Designing a minibinder against a bacterial Knr4/Smi1-like domain

The target is a bacterial Knr4/Smi1-like domain-containing protein.

Target sequence: MSVNIEKIIQLQKRLNVIFPQLYFDFLCEIEDGDVFEVEGSGICIYSCSDLEERNQTYQINEFEPNYFLIGQDGDLGYFVKTDSPDDNSIFSNDLGALGSLEMKKEANDIFDFAKGILLIDR

Starting minibinder sequence: KLYEKLGIDIKNKGSIEILLEMLEKIKEEMGDEELYKQIKEAIEEYIENFREGLKEKEDIIPNQKERKKYTREKLEEFLDNIEKMLYN

Here is the predicted structure of the unmutated complex.
């Protein structure tokens, strides 16, 4: 089932975050309740229903308050910025080093990321 | 592997998620409350250390994919120790 747009809006209000527009659009398009698997990789992108619990589990608000966890591949996490709503970039970081290591930009937006169109900087 | 014995799927999951699922499974199955408390404390300490980061390891292992492999290997070592506590 597609997510209700109001559910995403209420999540943003409850968490006091503003998602980048393209990420908001992506959440509206994917099946809520299932992860979106990026083909050919181990990367999973969360649906709206999982976002709050995933960010609580990894204490993102404490360690990376200007980012929001949107997916993972084992101990490697993927993020959007929440302090720059016009920046649609996707970032990565070690989930064991949040607050200690710099974020790495992986893709220009969530749609490129979901298709595996990544920046060549690894 | 301990997670296999407990019936836990680790695909795409990180260390914290796996440890929390394991702790819940062990809680359901343990009859020895003191041993459970010891395992719980060990897991909580591991999670706290994990959340404090791997900055020193970035200097030694600068590649993200290699650090991901490293953290999985450390998890496996830790779980071997927990398994020994559970089964001697």
């Amino acid at each position: 089932m597609s997510v209700n747009i109001e559910k995403i809006i209420q999540l943003q209000k409850r968490l006091n975050v503003i998602f980048p527009q393209l990420y908001f659009d992506f959440l509206c398009e994917i099946e809520d309740g299932d992860v979106f698997e990026v083909e050919g990789s181990g990367i999973c992108i969360y649906s709206c229903s999982d976002l709050e619990e995933r960010n609580q589990t990894y204490q993102i608000n404490e360690f990376e308050p200007n980012y929001f966890l949107i997916g993972q591949d084992g101990d490697l996490g993927y993020f959007v910025k929440t302090d720059s709503p016009d920046d649609n970039s996707i970032f990565s970081n070690d989930l064991g080093a949040l607050g200690s290591l710099e974020m790495k930009k992986e893709a220009n937006d969530i749609f490129d990321f979901a298709k595996g169109i990544l920046l060549i900087d690894r | 592997k301990l997670y296999e014995k407990l019936g836990i799927d680790i695909k795409n999951k990180g260390s914290i998620e796996i440890l929390l699922e394991m702790l819940e499974k062990i809680k359901e199955e343990m009859g020895d409350e003191e041993l459970y408390k010891q395992i719980k404390e060990a897991i909580e300490e591991y999670i706290e250390n994990f959340r404090e980061g791997l900055k020193e390891k970035e200097d030694i292992i600068p590649n993200q994919k290699e650090r991901k492999k490293y953290t999985r290997e450390k998890l496996e070592e830790f779980l071997d120790n927990i398994e020994k506590m559970l089964y001697n």

All structures and changes in binding described here are computational predictions, and none has been confirmed by measurement.

Design 1 introduces F50M, G53K and Q64N into the starting binder, and predicted binding is much weaker. No reliable pose emerges. Binder F50 originally rests against target D75 and G96, Q64 meets target L76 and hydrogen bonds to S92, and G53 has no lasting contact. Losing the ring or shortening the amide's reach could be costly, but the effects cannot be separated.

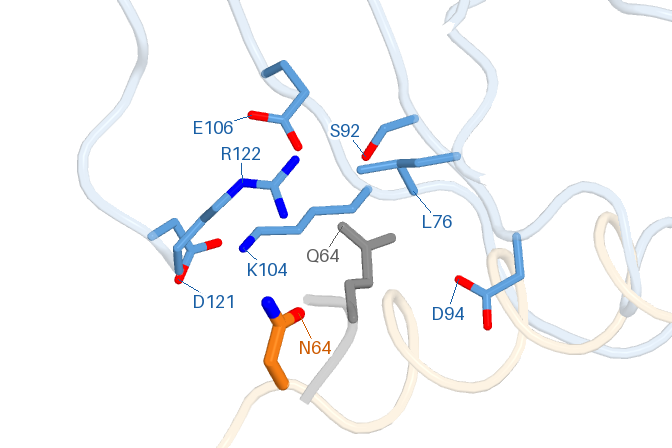
Q64N overlaid on the earlier pose near target L76, S92 and K104, with the old side chain gray, the new one orange and target residues blue. Throughout, dashed lines are the polar contacts of just the one model drawn; the discussion ignores those that don't recur across predictions.

Design 2 makes G14S and F50Y in the starting binder and is predicted to strengthen binding. Loop residue G14 only grazes the target, whereas S14 nestles against target Y58 and L95 and forms a backbone hydrogen bond with Y58. In helix 3, Y50 stays against target G96 and trades contact with D75 for packing and a hydrogen bond with D94. Both new hydroxyl-bearing residues plausibly contribute. This becomes the working design.

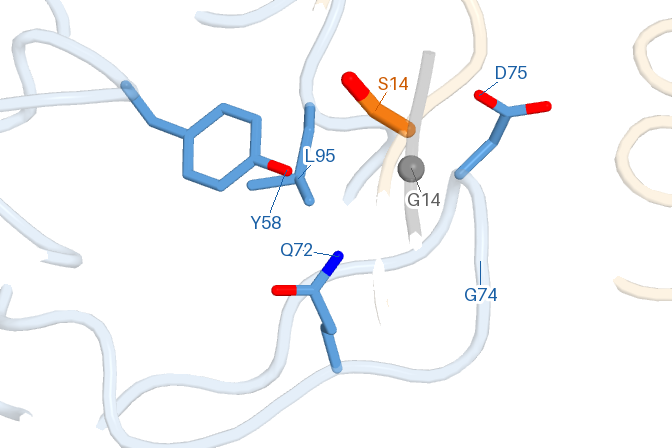
G14S beside target Y58, D75 and L95.

Design 3 combines R51H, L54R and E58N in helix 3, which is predicted to weaken binding greatly. The model cannot place it with confidence. In the working design, R51 contacts target A97 and S100, L54 lies against target D94 and L101, and E58 also touches L101. Putting a charge in place of leucine beside the nonpolar L101 is one possible cause.

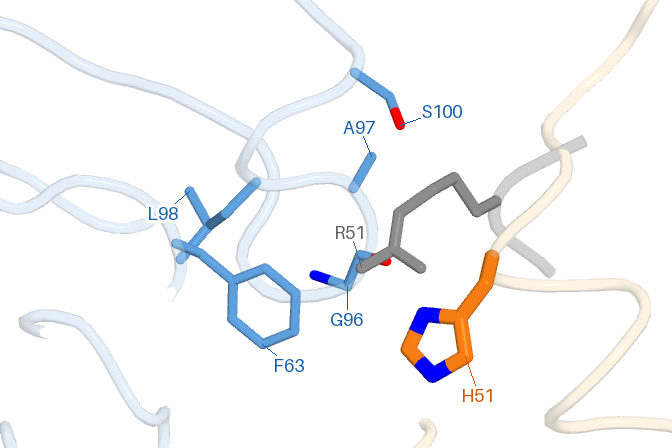
R51H overlaid on the earlier pose near target G96, A97 and S100.

With K13R, E58Q and Q64I, design 4 has weaker predicted binding. Binder position 13 remains peripheral, and Q58 still touches target L101. In helix 4, I64 keeps target L76 and meets S92 and N93, but it gives up K104 and cannot make glutamine's hydrogen bond to S92. Binder L54 also slips off target L101. These losses may explain the decline.

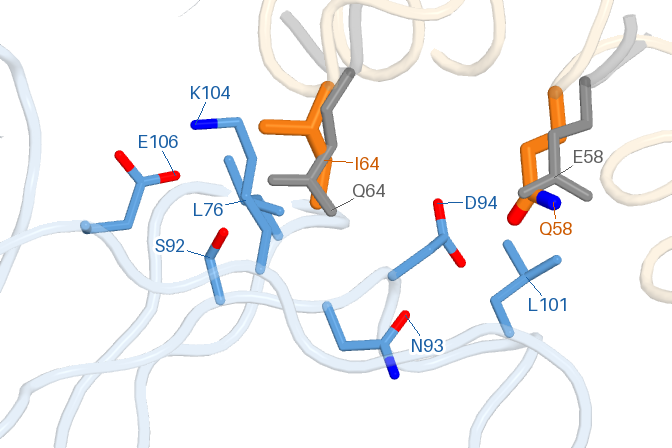
Q64I and E58Q with target L76, S92, L101 and K104.

Design 5 carries E17W, L54I and K55M. Predicted binding is far weaker, and the pose is uncertain. Tryptophan in helix 2 removes E17's salt bridge to target R54 and its hydrogen bond to Y58, while adding considerable bulk. Isoleucine branches closer to the backbone than L54 and may fit less well against target L101. Binder K55 has little contact to lose.

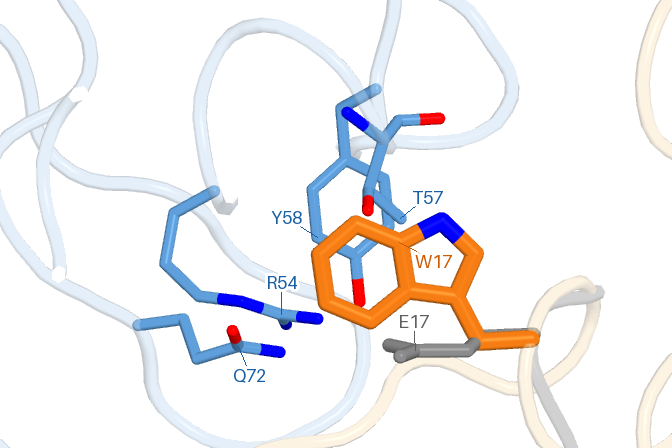
E17W overlaid on the earlier pose near target R54, T57 and Y58.

E17Y and Y50W, in design 6, are predicted to weaken binding sharply, with no dependable placement on the target. Position 17 again receives an aromatic ring beside target R54 and Y58. Tryptophan at 50 is larger than tyrosine and lacks its hydroxyl, the likely partner of target D94. Either ring could be too bulky for its site.

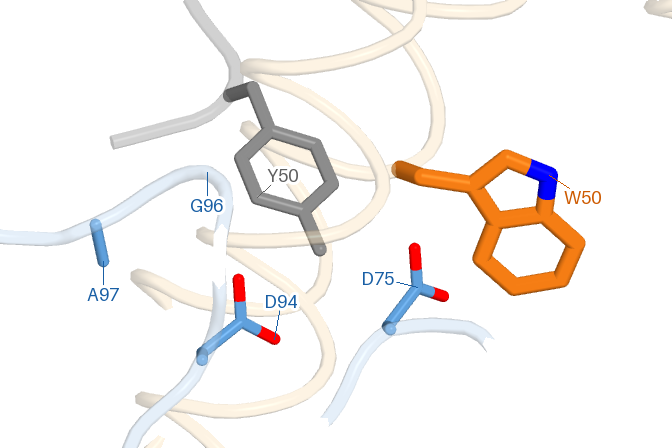
Y50W overlaid on the earlier pose near target D94 and G96.

Design 7 makes R67A and R72F in helix 4, and predicted binding is stronger. Binder R67, paired with target D94 at the start, has no steady partner in the working design, and neither does A67. F72 gives up R72's salt bridge to target D75 and only brushes that residue, while binder T71 gains packing against it. The contacts do not clearly explain the improvement. This is the new working design.

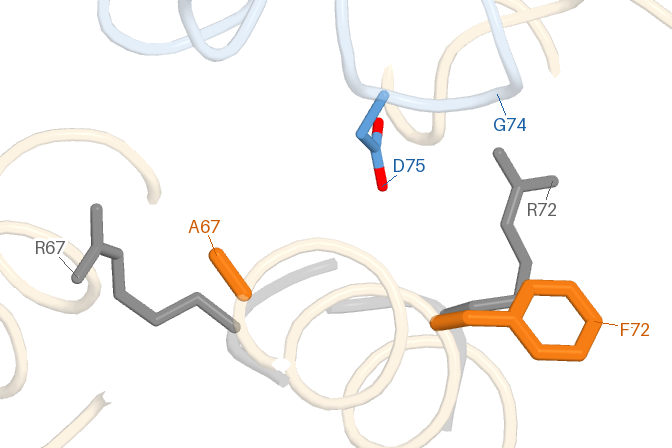
R72F and R67A with target G74 and D75.

For design 8, the substitutions are K13E, R51L and K68Q, and predicted binding is much weaker. Its pose is unresolved. Neutral glutamine cannot keep binder K68's salt bridge to target D73, and E13 brings a negative charge near target D75. Leucine also replaces the long, polar R51 beside target A97 and S100. Poorer charge matching is a reasonable, unisolated explanation.

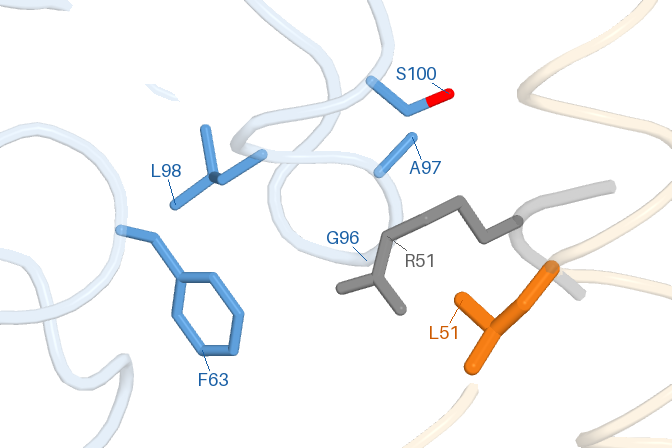
R51L overlaid on the earlier pose near target A97 and S100.

Design 9 brings together E17L, R51Q and E58Q and is predicted to strengthen binding. L17 exchanges glutamate's polar bonds to target R54 and Y58 for packing against T57 and Y58, so that salt bridge appears dispensable. Q51 keeps target A97 and hydrogen bonds to the backbone of G96, a good use of an amide. Q58 draws back from target L101, and binder N12 gains a backbone hydrogen bond with Y58. No single substitution can take the credit, and all three enter the working design.

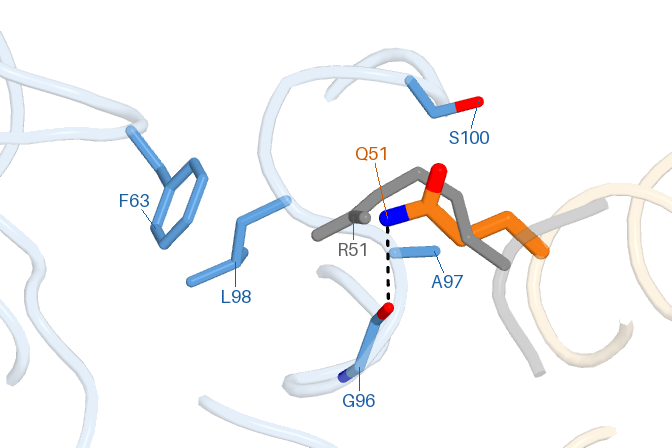
R51Q beside target G96, A97 and S100.

Design 10 pairs L54M with P62S. Predicted binding is far weaker, and no convincing complex forms. Methionine is nonpolar like L54 but more flexible, and may sit less snugly against target D94 and L101. Binder P62 scarcely reaches target R122, though its rigidity may help shape the loop before helix 4.

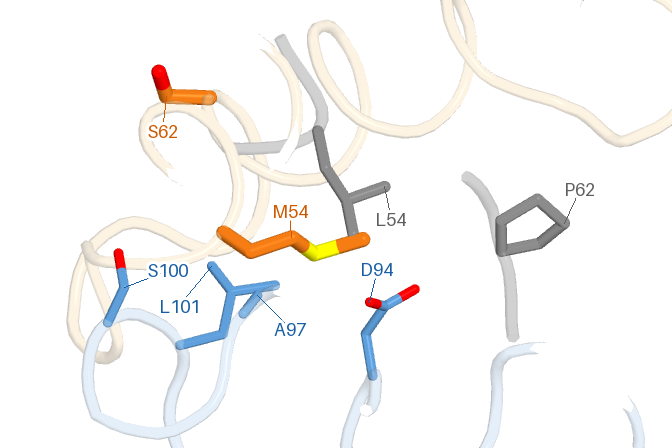
L54M and P62S overlaid on the earlier pose near target D94 and L101.

In design 11, K11E, Q64K and K68R are predicted to weaken binding substantially. Reversing the charge at binder position 11 removes its salt bridge to target E37. K64 gains a salt bridge to target E106, but loses the hydrogen bond to S92 and sits near the like-charged K104. R68 keeps the pairing with target D73 while leaving L76. The new salt bridge apparently cannot offset the losses.

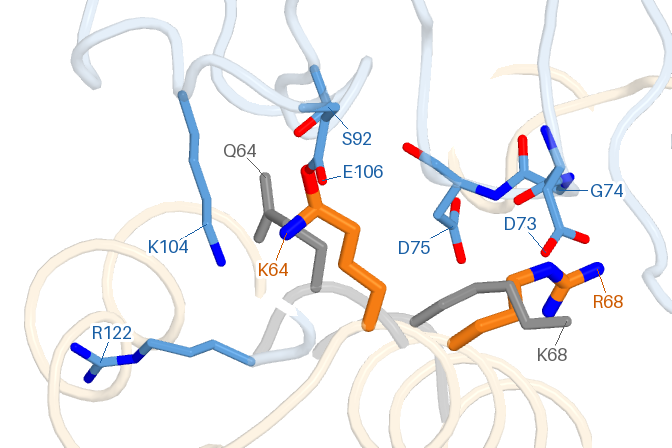
Q64K and K68R with target D73, S92, K104 and E106.

Design 12, with Q58E and Q64F, has much weaker predicted binding and no trustworthy pose. Glutamate at 58 restores a residue that earlier working designs accommodate, so suspicion falls more on F64. Its rigid ring cannot hydrogen bond to target S92 and may crowd the space by L76 and K104.

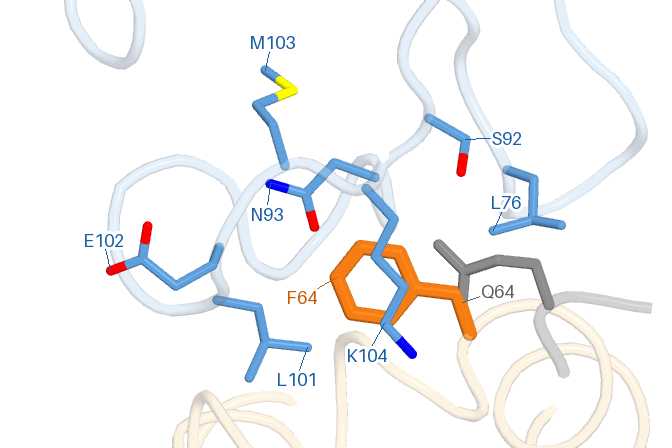
Q64F overlaid on the earlier pose near target L76, S92 and K104.

L54F, N63E and K68E make up design 13 and are predicted to weaken binding severely. The binder finds no settled position. E68 would face target D73 with the same charge, turning a salt bridge into repulsion, and F54 adds bulk against target D94 and L101. Binder N63 makes only glancing contact with target R122.

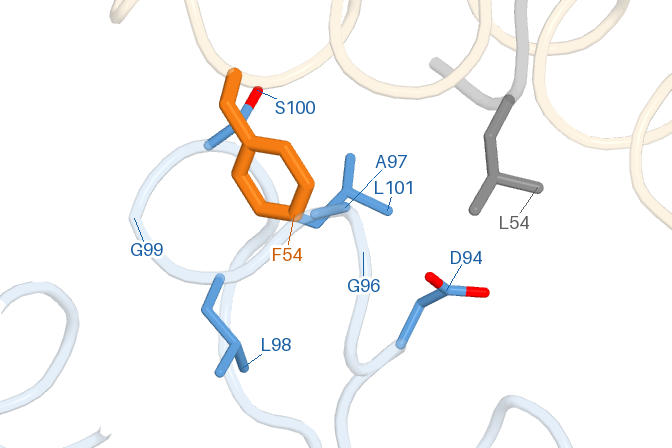
L54F overlaid on the earlier pose near target D94, A97 and L101.

Design 14 introduces S14D, K55R and T71K, and predicted binding is far weaker. D14 adds a hydrogen bond to target Y58 but places its charge beside the acidic D75. K71 forms a salt bridge with target D94 at the expense of threonine's hydrogen bond and packing with D75. Both R55 and binder L54 lose their hold on target L101, and binder K68 leaves L76. The disturbance around D75 and the lost packing probably outweigh the new bonds.

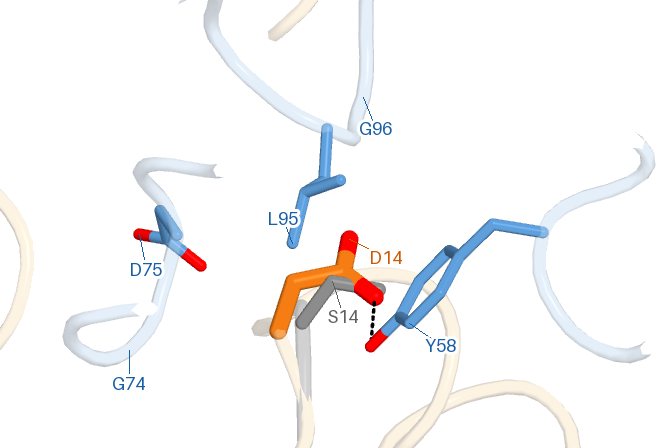
S14D beside target Y58, D75 and L95.

With Y50N and L54K, design 15 is predicted to weaken binding greatly and cannot be placed reliably. Asparagine lacks the reach and flat surface that Y50 offers target D94 and G96. Lysine might seem a match for D94, but it replaces the leucine that also covers target L101.

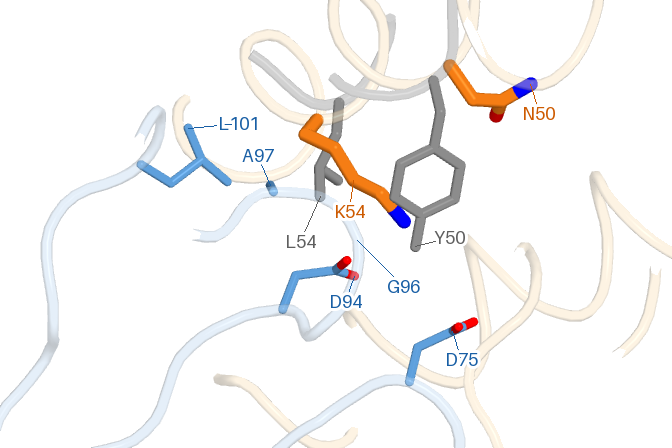
L54K and Y50N overlaid on the earlier pose near target D94, G96 and L101.

Design 16 makes N12L and Q64E. Predicted binding is much weaker, with the pose in doubt. Binder N12 forms backbone hydrogen bonds with target R54, Y58 and Q72, and a larger nonpolar residue may unsettle this loop. E64 keeps glutamine's shape but brings a negative charge near target D73 and E106.

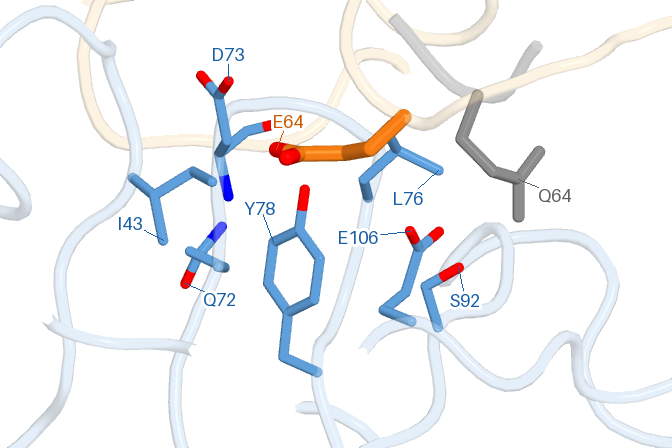
Q64E overlaid on the earlier pose near target D73, S92 and E106.

Design 17 changes the same positions with N12T and Q64R, and predicted binding is about the same. T12 preserves the backbone hydrogen bonds and adds contact with target C44, suggesting that another small polar residue suits the loop. R64 keeps target L76 but loses S92 and K104. A gain and a loss may cancel, or both may be minor. The working design keeps N12 and Q64.

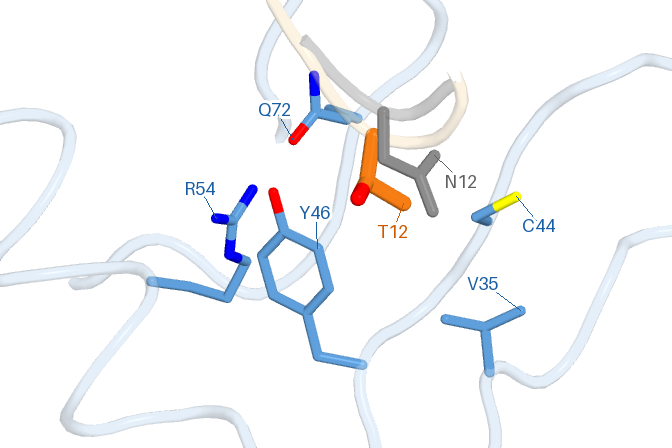
N12T beside target C44, R54 and Q72.

Design 18 carries S15V, K55Y and Q58F, which are predicted to weaken binding heavily. No clear pose results. Binder S15 hydrogen bonds to target D75 through both backbone and side chain, and valine has no hydroxyl to offer. The two new rings in helix 3 may also crowd target L101.

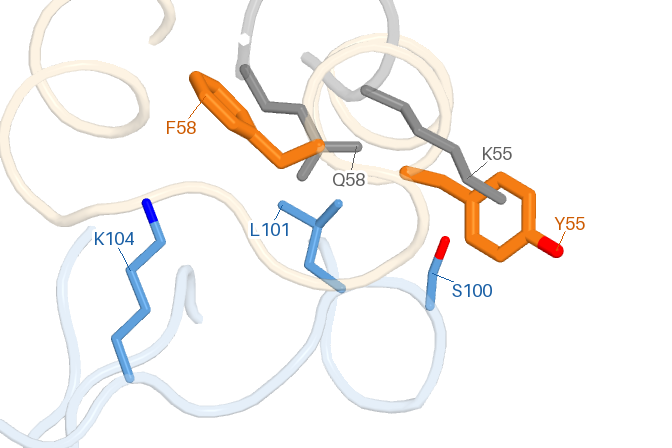
K55Y and Q58F overlaid on the earlier pose near target S100, L101 and K104.

The best design overall is design 9, which carries G14S, E17L, F50Y, R51Q, E58Q, R67A and R72F. Its modelled interface is confident, and its predicted binding is much stronger than that of the starting binder.

Final sequence: KLYEKLGIDIKNKSSILILLEMLEKIKEEMGDEELYKQIKEAIEEYIENYQEGLKEKQDIIPNQKEAKKYTFEKLEEFLDNIEKMLYN

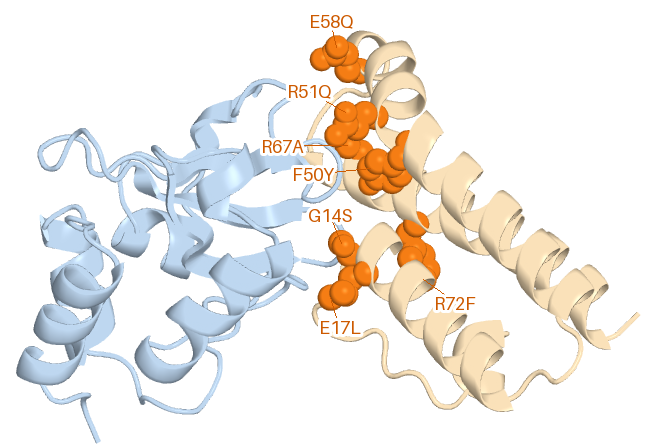
The final complex, with the target pale blue, the binder pale orange and side chains that differ from the start as orange spheres.

The predictions favor a binder that meets this target's acidic residues with hydroxyl groups and well-placed lysines, and its nonpolar patches with leucine. Because every design changes several positions, the individual preferences are inferences.

In the binder's first loop and helix 2, the favored residues are K11 opposite target E37, asparagine or threonine at 12, serine at 14 against target Y58 and L95, and leucine at 17 against target T57 and Y58. Binder S15 and T71 both supply hydrogen bonds to target D75. In helix 3, Y50 and Q51 engage target D94 and the G96 backbone, while L54 and K55 cover target L101. Every design that replaces L54 loses its reliable pose. In helix 4, K68 pairs with target D73, and position 64 suits a long polar side chain beside target L76, either glutamine or, alongside T12, arginine. The arginines at binder positions 67 and 72 appear unnecessary.

The predictions argue against acidic side chains near target D73, D75 or E37, against aromatic rings at binder positions 17, 54 and 64, and against trading established hydrogen bonds and packing for a new salt bridge.